Side-chain replacements in a minibinder against DNA phosphorothioation-associated protein 4

The starting design was a 90-residue helical minibinder set against DNA phosphorothioation-associated protein 4 from Betaproteobacteria, possibly a single domain of it. All structures and binding changes were computed by prediction for each variant, not measured.

Target sequence: MVERRIRFARDKQELIRKFLSVDDGTGPFKLQADVIAFSAALGAARGRREPLPDSLAEPIRQDVFDRQGYDTLINLLAVQAEQSATILEDSDEMIAKRSLVFEEFANGGLSILAEETKGQVDFSQAILLMVSDTRKRDSVDTPTFDLSKLKI

Starting design: MSDIEKKAKLELYSSVFSILLPMLERGLKNGEEDKSDDDKKKVKKWKKVAKKLLKKLKDQFDKKFDDDDDEDVKELKEEFKDVLEELKKA

In silico complex, binder last:
């Protein structure tokens, strides 16, 4: 029976701590899994997927993510990345592939967080700024799809 | 949940929704342009899975923001509903 854990880069550990509301962090998130899931969604939305480095932090059991409902996020990112439903099969190989997609999008998203929070001292405010409607990213649009595209 | 934590998690769901839409659009277009029986079966399976995942995502979102009167929450709930209704037609 294969133990399921979500890995992340050792050099991202301190960044994650800053985004927590505990452990002397100034961020809004209660769990490391929350920061990692947010980062995976951010990485996927911005098209940033980065392989894990050799040096890894203590991995987090996947049931921590599942209890927060992030198993659906993992499945969606896997299907989006593979463009195929076969990645959702219940084999050990496909389960590992889904986890890897999620881990790499999370690593990419953590890189975005590091870049966009450089110089910040209040990481709750940093998150607020990132999600604000006043973002100035001209070439990285939120997907332009609206409901009219689906009605075609 | 604090206001900032709520805004962050709302952005998480919005980002996930934004990557879901192009995935759904691609599946619908491929289904119309299928040329082999095997490709048609793969597209049908993909559409069914995508619809199921979207419904599960919506159910999770609705549960997490159950009693929230926030206008951004209301807008995303309606977007989920509208997409699911269009998928039932497709």
């Amino acid at each position: 029976m294969v133990e399921r854990r979500i890995r992340f880069a050792r050099d991202k550990q301190e960044l994650i701590r800053k985004f927590l509301s505990v452990d002397d962090g100034t961020g809004p998130f209660k769990l490391q899994a929350d920061v990692i899931a947010f980062s995976a969604a951010l990485g996927a939305a911005r098209g940033r997927r980065e392989p894990l480095p050799d040096s890894l932090a203590e991995p987090i059991r996947q049931d921590v993510f599942d209890r927060q409902g992030y198993d659906t996020l993992i499945n969606l990112l896997a299907v989006q990345a593979e463009q195929s439903a076969t990645i959702l099969e219940d084999s050990d190989e496909m389960i590992a592939k889904r986890s890897l997609v999620f881990e790499e999008f999370a690593n990419g998203g953590l890189s975005i967080l590091a870049e966009e929070t450089k110089g910040q001292v209040d990481f709750s405010q940093a998150i607020l700024l990132m999600v604000s409607d006043t973002r100035k990213r001209d070439s990285v649009d939120t997907p332009t799809f609206d409901l009219s595209k689906l009605k075609i | 949940m604090s206001d900032i934590e709520k805004k962050a998690k709302l952005e998480l769901y919005s980002s996930v929704f934004s990557i879901l839409l192009p995935m759904l659009e691609r599946g619908l277009k491929n289904g119309e342009e299928d040329k082999s029986d095997d490709d048609k079966k793969k597209v049908k399976k993909w559409k069914k899975v995508a619809k199921k995942l979207l419904k599960k995502l919506k159910d999770q979102f609705d549960k997490k923001f159950d009693d929230d009167d926030d206008e951004d929450v209301k807008e995303l709930k309606e977007e989920f509903k509208d997409v699911l209704e269009e998928l039932k037609k497709a």

The binder's first helix lay along a largely nonpolar target surface including Phe29, Phe38, Ala41 and Leu73. Its second helix covered target Thr72, Leu76 and Val79, and its third touched target Leu147 and Leu150. Each trial made replacements in the template, the best binder so far.

Trial 1. E5Y and W46L replaced Glu5, which touched target Pro28 near the like-charged Asp34, and Trp46, which rested on target Val79, Gln83 and Ser84. Introducing them decreased predicted affinity. Tyr5 hydrogen-bonded to target Asp34 and Leu46 kept the tryptophan's partners, but the binder shifted and lost contacts with target Ala44, Phe145 and Leu147, perhaps outweighing the local gains.

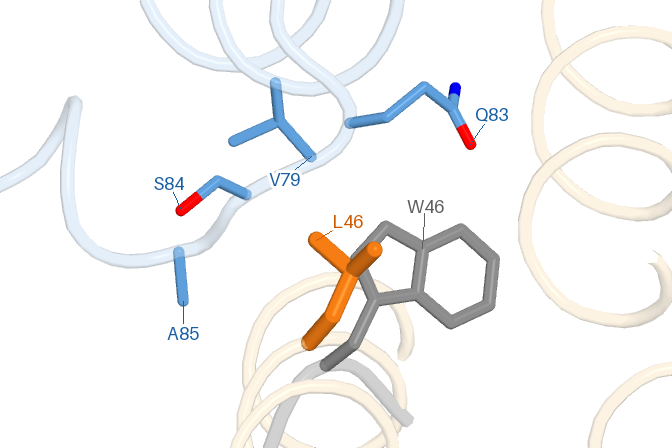
W46L near target Val79, Gln83, Ser84 and Ala85, with the old side chain gray, the new one orange and target residues blue. Each close-up shows one of several predicted models, with close polar atoms joined by dashes; the description keeps to bonds found in a majority of the models.

Trial 2. N30Q and D39M replaced two residues without steady target contacts. Relative to the template, the variant improved modelled binding, and it became the new template. In a shifted pose, Gln30 hydrogen-bonded to target Asp146 and the Leu147 backbone, while Met39 lay against target Leu147 and Ser148. Together the longer side chains apparently secured the target's C-terminal segment.

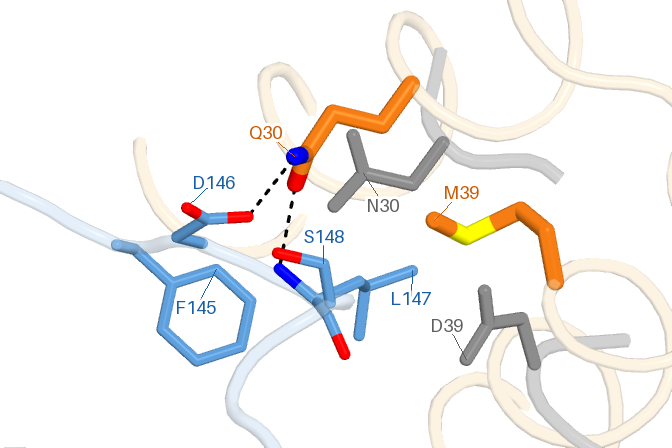
N30Q and D39M near target Phe145 through Ser148, with the old binder laid onto the new pose.

Trial 3. A8M, K42R, K56M and L57K were combined. Ala8 had touched target Phe29 and Phe38; Lys42, target Leu147, Ser148 and Ile152; and Leu57, target Thr72. Lys56 had paired with target Asp71. The predicted effect was a large impairment. No reliable binding arrangement emerged, so crowding at position 8 and loss of the salt bridge remained only possible causes.

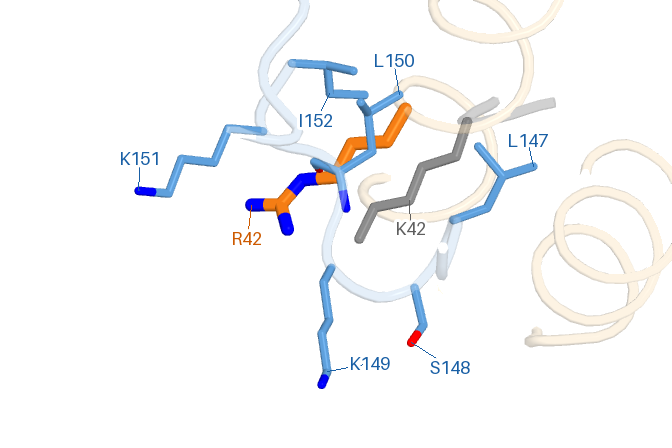
K42R near target Leu147 through Ile152, with the variant laid onto the earlier design's pose.

Trial 4. S18K and K56M replaced Ser18, which had no steady target contact, and Lys56, the salt-bridge partner of target Asp71. Introducing them lowered predicted affinity. Lys18 found no partner, Met56 only grazed the target, and binder Gln60 lost its hydrogen bonds to target Asp71 and Thr72. This polar patch probably preferred a positive charge at position 56.

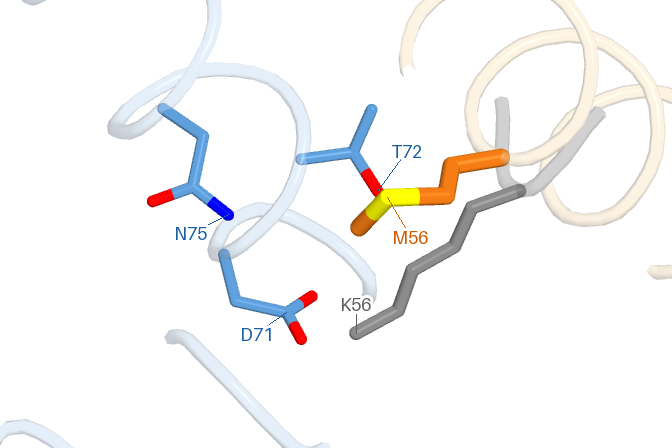
K56M near target Asp71, Thr72 and Asn75.

Trial 5. E5Q, L20S, P22N and R26F were combined. Glu5 had paired with target Lys30, Leu20 had rested on target Leu76, Pro22 had no steady contact, and Arg26 had brushed target Thr142 through Phe145. The variant greatly reduced modelled binding. The pose moved, Gln5 lacked the salt bridge and Ser20 scarcely reached target Leu76. Losing both charge pairing and nonpolar cover may have been responsible.

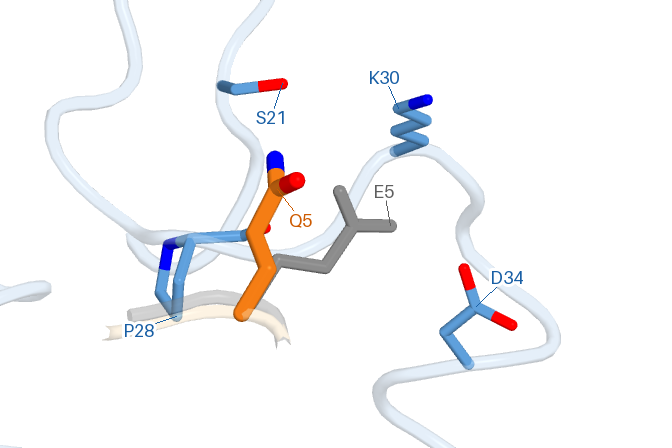
E5Q near target Ser21, Pro28, Lys30 and Asp34.

Trial 6. I4E, E11N, Q30G and K42R were combined. Ile4 had touched target Pro28 and Ser124; Glu11, target Val131 and Thr134; Gln30, target Asp146 and Leu147; and Lys42, target Leu147, Ser148 and Ile152. The expected result was severe impairment. The binder could not be placed with confidence. Glycine could not supply the glutamine's side-chain hydrogen bonds, but no single cause was isolated.

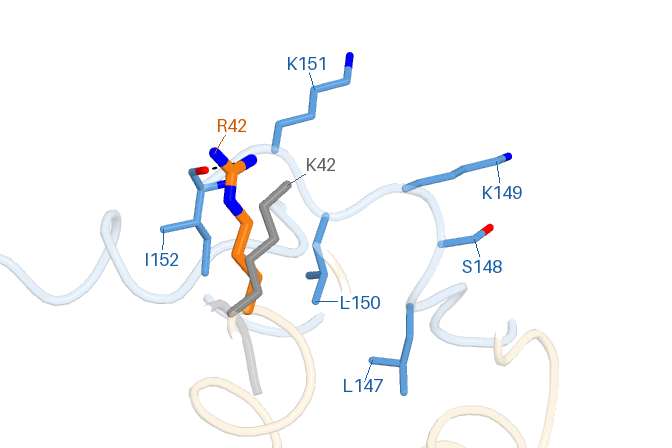
K42R near target Leu147 through Ile152.

Trial 7. A8L and E11L replaced Ala8, which faced target Phe29 and Phe38, and Glu11, which touched target Val131 and hydrogen-bonded to Thr134. Introducing the leucines sharply decreased predicted affinity. Again the placement was uncertain. Leucine may have been too bulky at position 8, and it could not hydrogen-bond through its side chain at position 11.

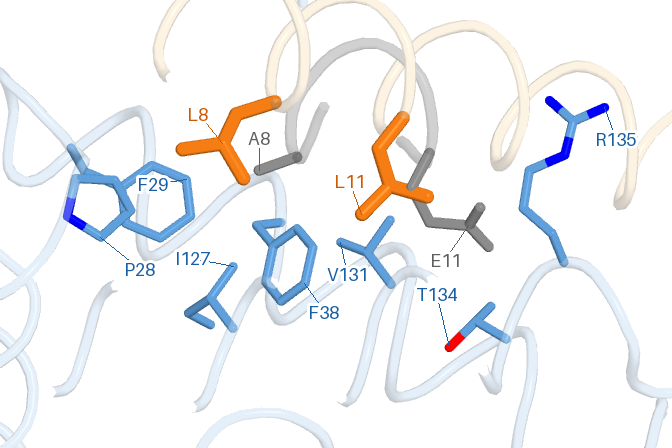
A8L and E11L near target Phe29, Phe38, Val131 and Thr134.

Trial 8. V43L lengthened a side chain resting on target Leu147. The variant improved modelled binding and became the template. Leu43 kept that partner, while binder Met23 gained target Val79, binder Arg26 gained target Phe145, and binder Glu11 paired with target Arg137. Leucine probably fitted its nonpolar neighbor more closely.

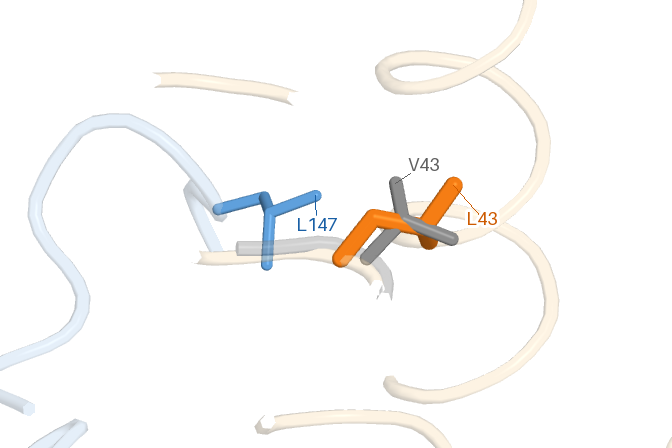
V43L beside target Leu147.

Trial 9. G31A added a methyl group where Gly31 had just brushed target Leu147. The predicted effect was a large impairment. Ala31 made no steady contact, and the binder lost its links from Glu11 to target Arg137 and from Arg26 to target Phe145. The contacts did not explain so large a change, although tight space or backbone geometry might have favored glycine.

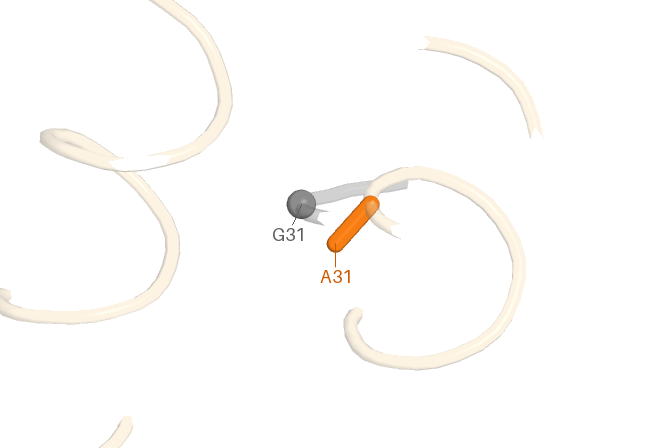
G31A, with no target residue close enough to be drawn.

Trial 10. E5S and Q60M replaced Glu5, paired with target Lys30, and Gln60, hydrogen-bonded to target Asp71 and Thr72. Introducing them greatly decreased predicted affinity. No dependable pose was obtained, plausibly because two separate polar anchors were removed at once.

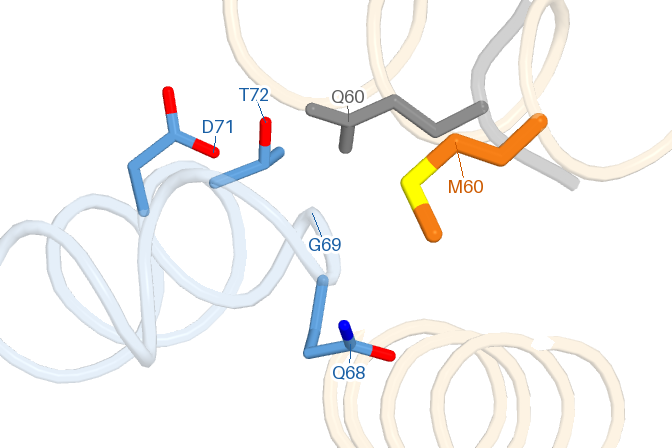
Q60M near target Gln68, Gly69, Asp71 and Thr72, with the variant laid onto the earlier design's pose.

Trial 11. L43Q and K64Y replaced Leu43, which touched target Leu147, and Lys64, which hydrogen-bonded to the backbone of target Gln68. The variant strongly reduced modelled binding. Both new residues kept those partners, but binder Gln60 turned toward target Gln68 and lost its bonds to Asp71 and Thr72. That rearrangement, or a polar amide against target Leu147, could have accounted for the decline.

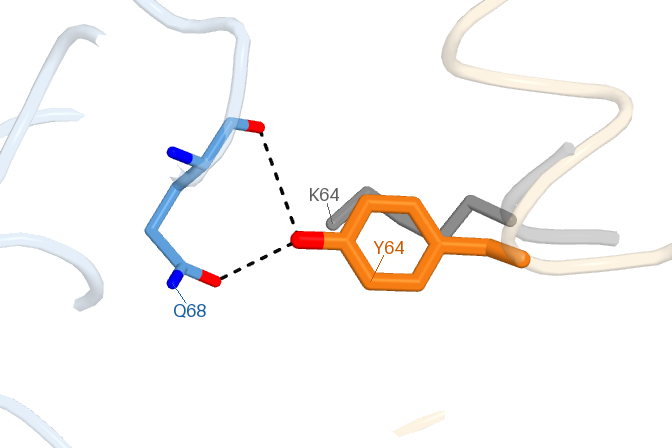
K64Y beside target Gln68.

Trial 12. M1L, E11A, S15G and L57P were combined. Met1 had grazed target Lys30, and Ser15 target Ala41 and Ala45. Glu11 had contacted target Val131 and Arg137, and Leu57 target Thr72. The expected result was severe impairment. The model gave no trustworthy arrangement. Glycine and proline both tend to destabilize helices, which may have compounded the removal of Glu11's charge.

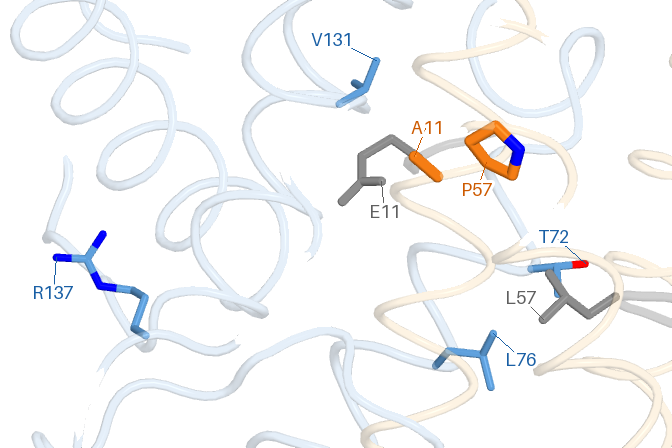
E11A and L57P near target Thr72, Leu76, Val131 and Arg137.

Trial 13. I4E and K7F replaced Ile4, which lay on target Pro28, Ser124 and Leu128, and Lys7, which also touched Leu128. Introducing them sharply lowered predicted affinity. Phe7 added target Val131, but Glu4 lost target Leu128 and binder Ala8 lost target Phe38. A carboxylate probably suited this largely nonpolar patch poorly, though the phenylalanine may also have contributed.

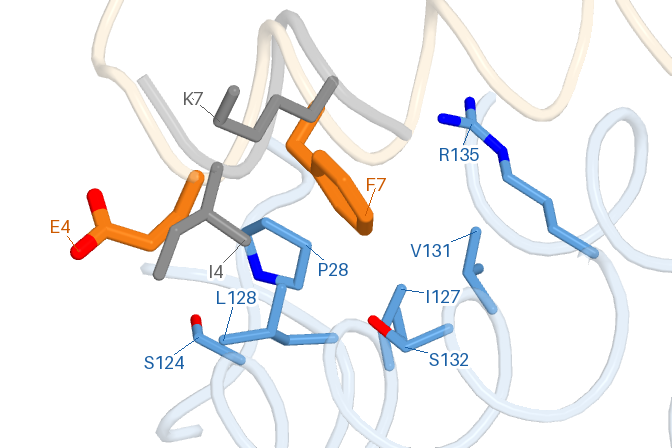
I4E and K7F near target Pro28, Ser124, Leu128 and Val131.

Trial 14. Q30N shortened the side chain that hydrogen-bonded to target Asp146 and the Leu147 backbone. The variant greatly reduced modelled binding. Asn30 made only glancing contact and formed neither bond. Because the amide group was unchanged, this single replacement pointed to reach as the requirement.

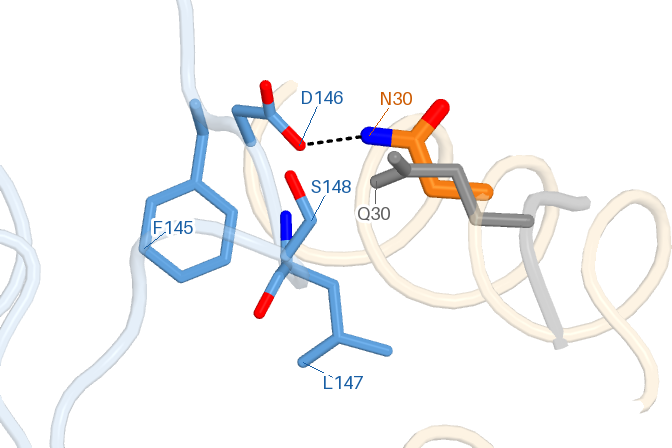
Q30N near target Phe145 through Ser148.

Trial 15. S15M and R26Q replaced Ser15, which scarcely touched target Ala41 and Ala45, and Arg26, which rested on target Phe145. The predicted effect was an improvement, and the variant became the template. Met15 nestled among target Phe38, Ala41, Leu42 and Ala45, while Gln26 only brushed Phe145. Filling that nonpolar hollow was the likelier source of the gain, which came despite loss of the salt bridge from binder Glu11 to target Arg137.

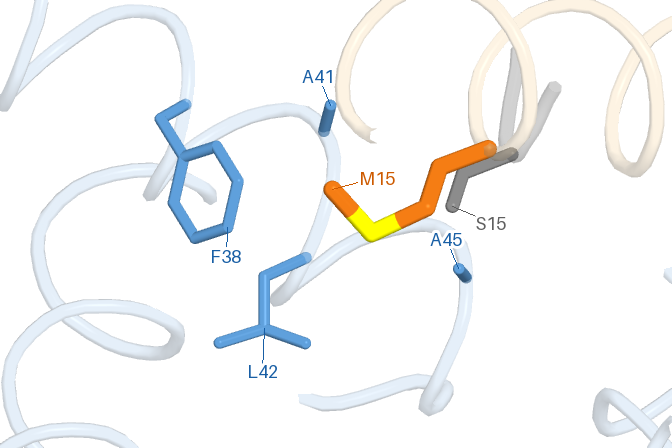
S15M among target Phe38, Ala41, Leu42 and Ala45.

Trial 16. V16A, P22N, W46L and K56R were combined. Val16 had grazed target Ala41, Leu73 and Leu76; Pro22 had touched target Thr142; Trp46 had lain on target Phe145 and Leu147; and Lys56 had paired with target Asp71. Introducing them increased predicted affinity, giving a new template. The new residues largely kept these partners, and binder Ile19 gained target Leu76 and Leu77. Smaller side chains may have allowed closer seating. P22N and W46L had both appeared in losing combinations, so credit could not be assigned individually.

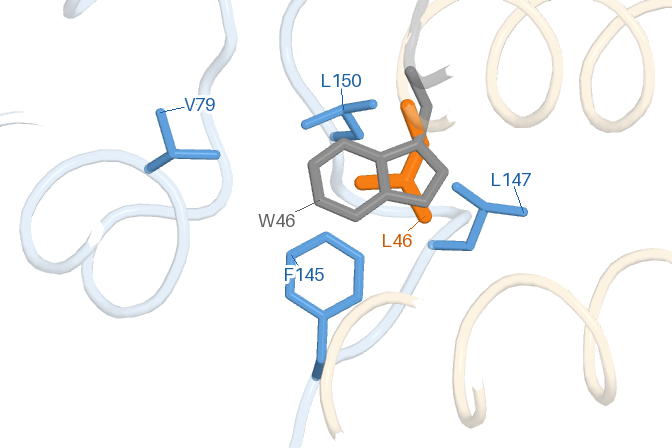
W46L near target Val79, Phe145, Leu147 and Leu150.

Trial 17. N22F replaced Asn22, which touched target Thr142. The variant did essentially nothing to modelled binding, and the template was retained. Phe22 added target Val140, but binder Gln26 lost a hydrogen bond to the target Pro143 backbone and binder Ile19 lost target Gln80. Gains and losses may have cancelled.

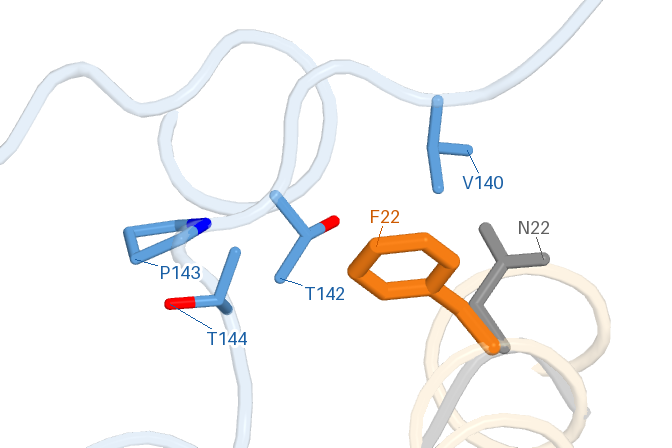
N22F near target Val140, Thr142, Pro143 and Thr144.

Trial 18. E5Q, L12V, K41G and K64S were combined. Glu5 had paired with target Lys30; Leu12 had touched target Ala37, Phe38 and Tyr70; Lys41 had rested on target Ile152; and Lys64 had grazed target Gln68. The predicted effect was an impairment. Val12 lost target Ala37, Gly41 hardly reached target Ile152, and the salt bridges from binder positions 5 and 9 disappeared. Several small losses probably added up.

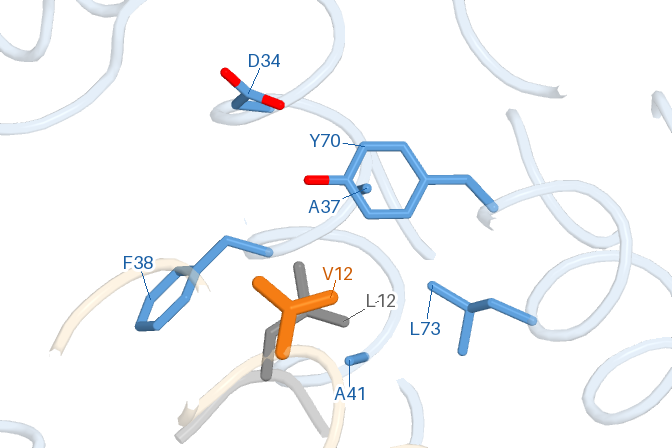
L12V near target Ala37, Phe38 and Tyr70.

The best design was the template from trial 16, carrying S15M, V16A, P22N, R26Q, N30Q, D39M, V43L, W46L and K56R. It was predicted to bind far better than the starting design, with a confidently modelled interface.

Final design: MSDIEKKAKLELYSMAFSILLNMLEQGLKQGEEDKSDDMKKKLKKLKKVAKKLLKRLKDQFDKKFDDDDDEDVKELKEEFKDVLEELKKA

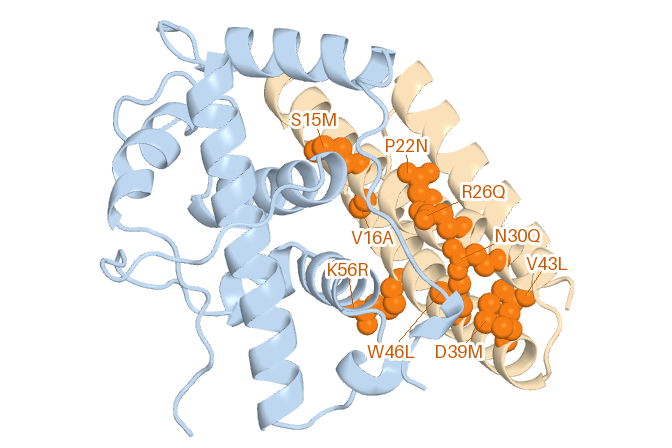
The final complex, with the target pale blue, the binder pale orange and side chains that differ from the start as orange spheres.

The predictions favored a nonpolar face on the binder's first helix: Ile4 against target Pro28 and Leu128, a small Ala8 beside target Phe29, Leu12 and Met15 around target Phe38, and Ile19, Leu20 and Met23 over the target helix bearing Leu76 and Val79. They also favored a grip on the target's C-terminal segment, with binder Met39, Lys42, Leu43 and Leu46 around target Leu147, and Gln26 and Gln30 bonding to the target backbone. Single replacements gave the firmest guidance: glutamine over asparagine at binder position 30, glycine over alanine at 31, and leucine over valine at 43. Position 22 accepted asparagine or phenylalanine.

At the edges, the predictions favored binder Glu5 opposite target Lys30, Lys9 opposite target Asp34, a positive residue at 56 opposite target Asp71, and Gln60 bonding to target Asp71 and Thr72. On the weaker evidence of combined replacements, they disfavored bulk at binder position 8, charge at 4, polar residues at 20 and 43, replacement of Glu11 or Lys42, and glycine or proline introduced into the contacting helices.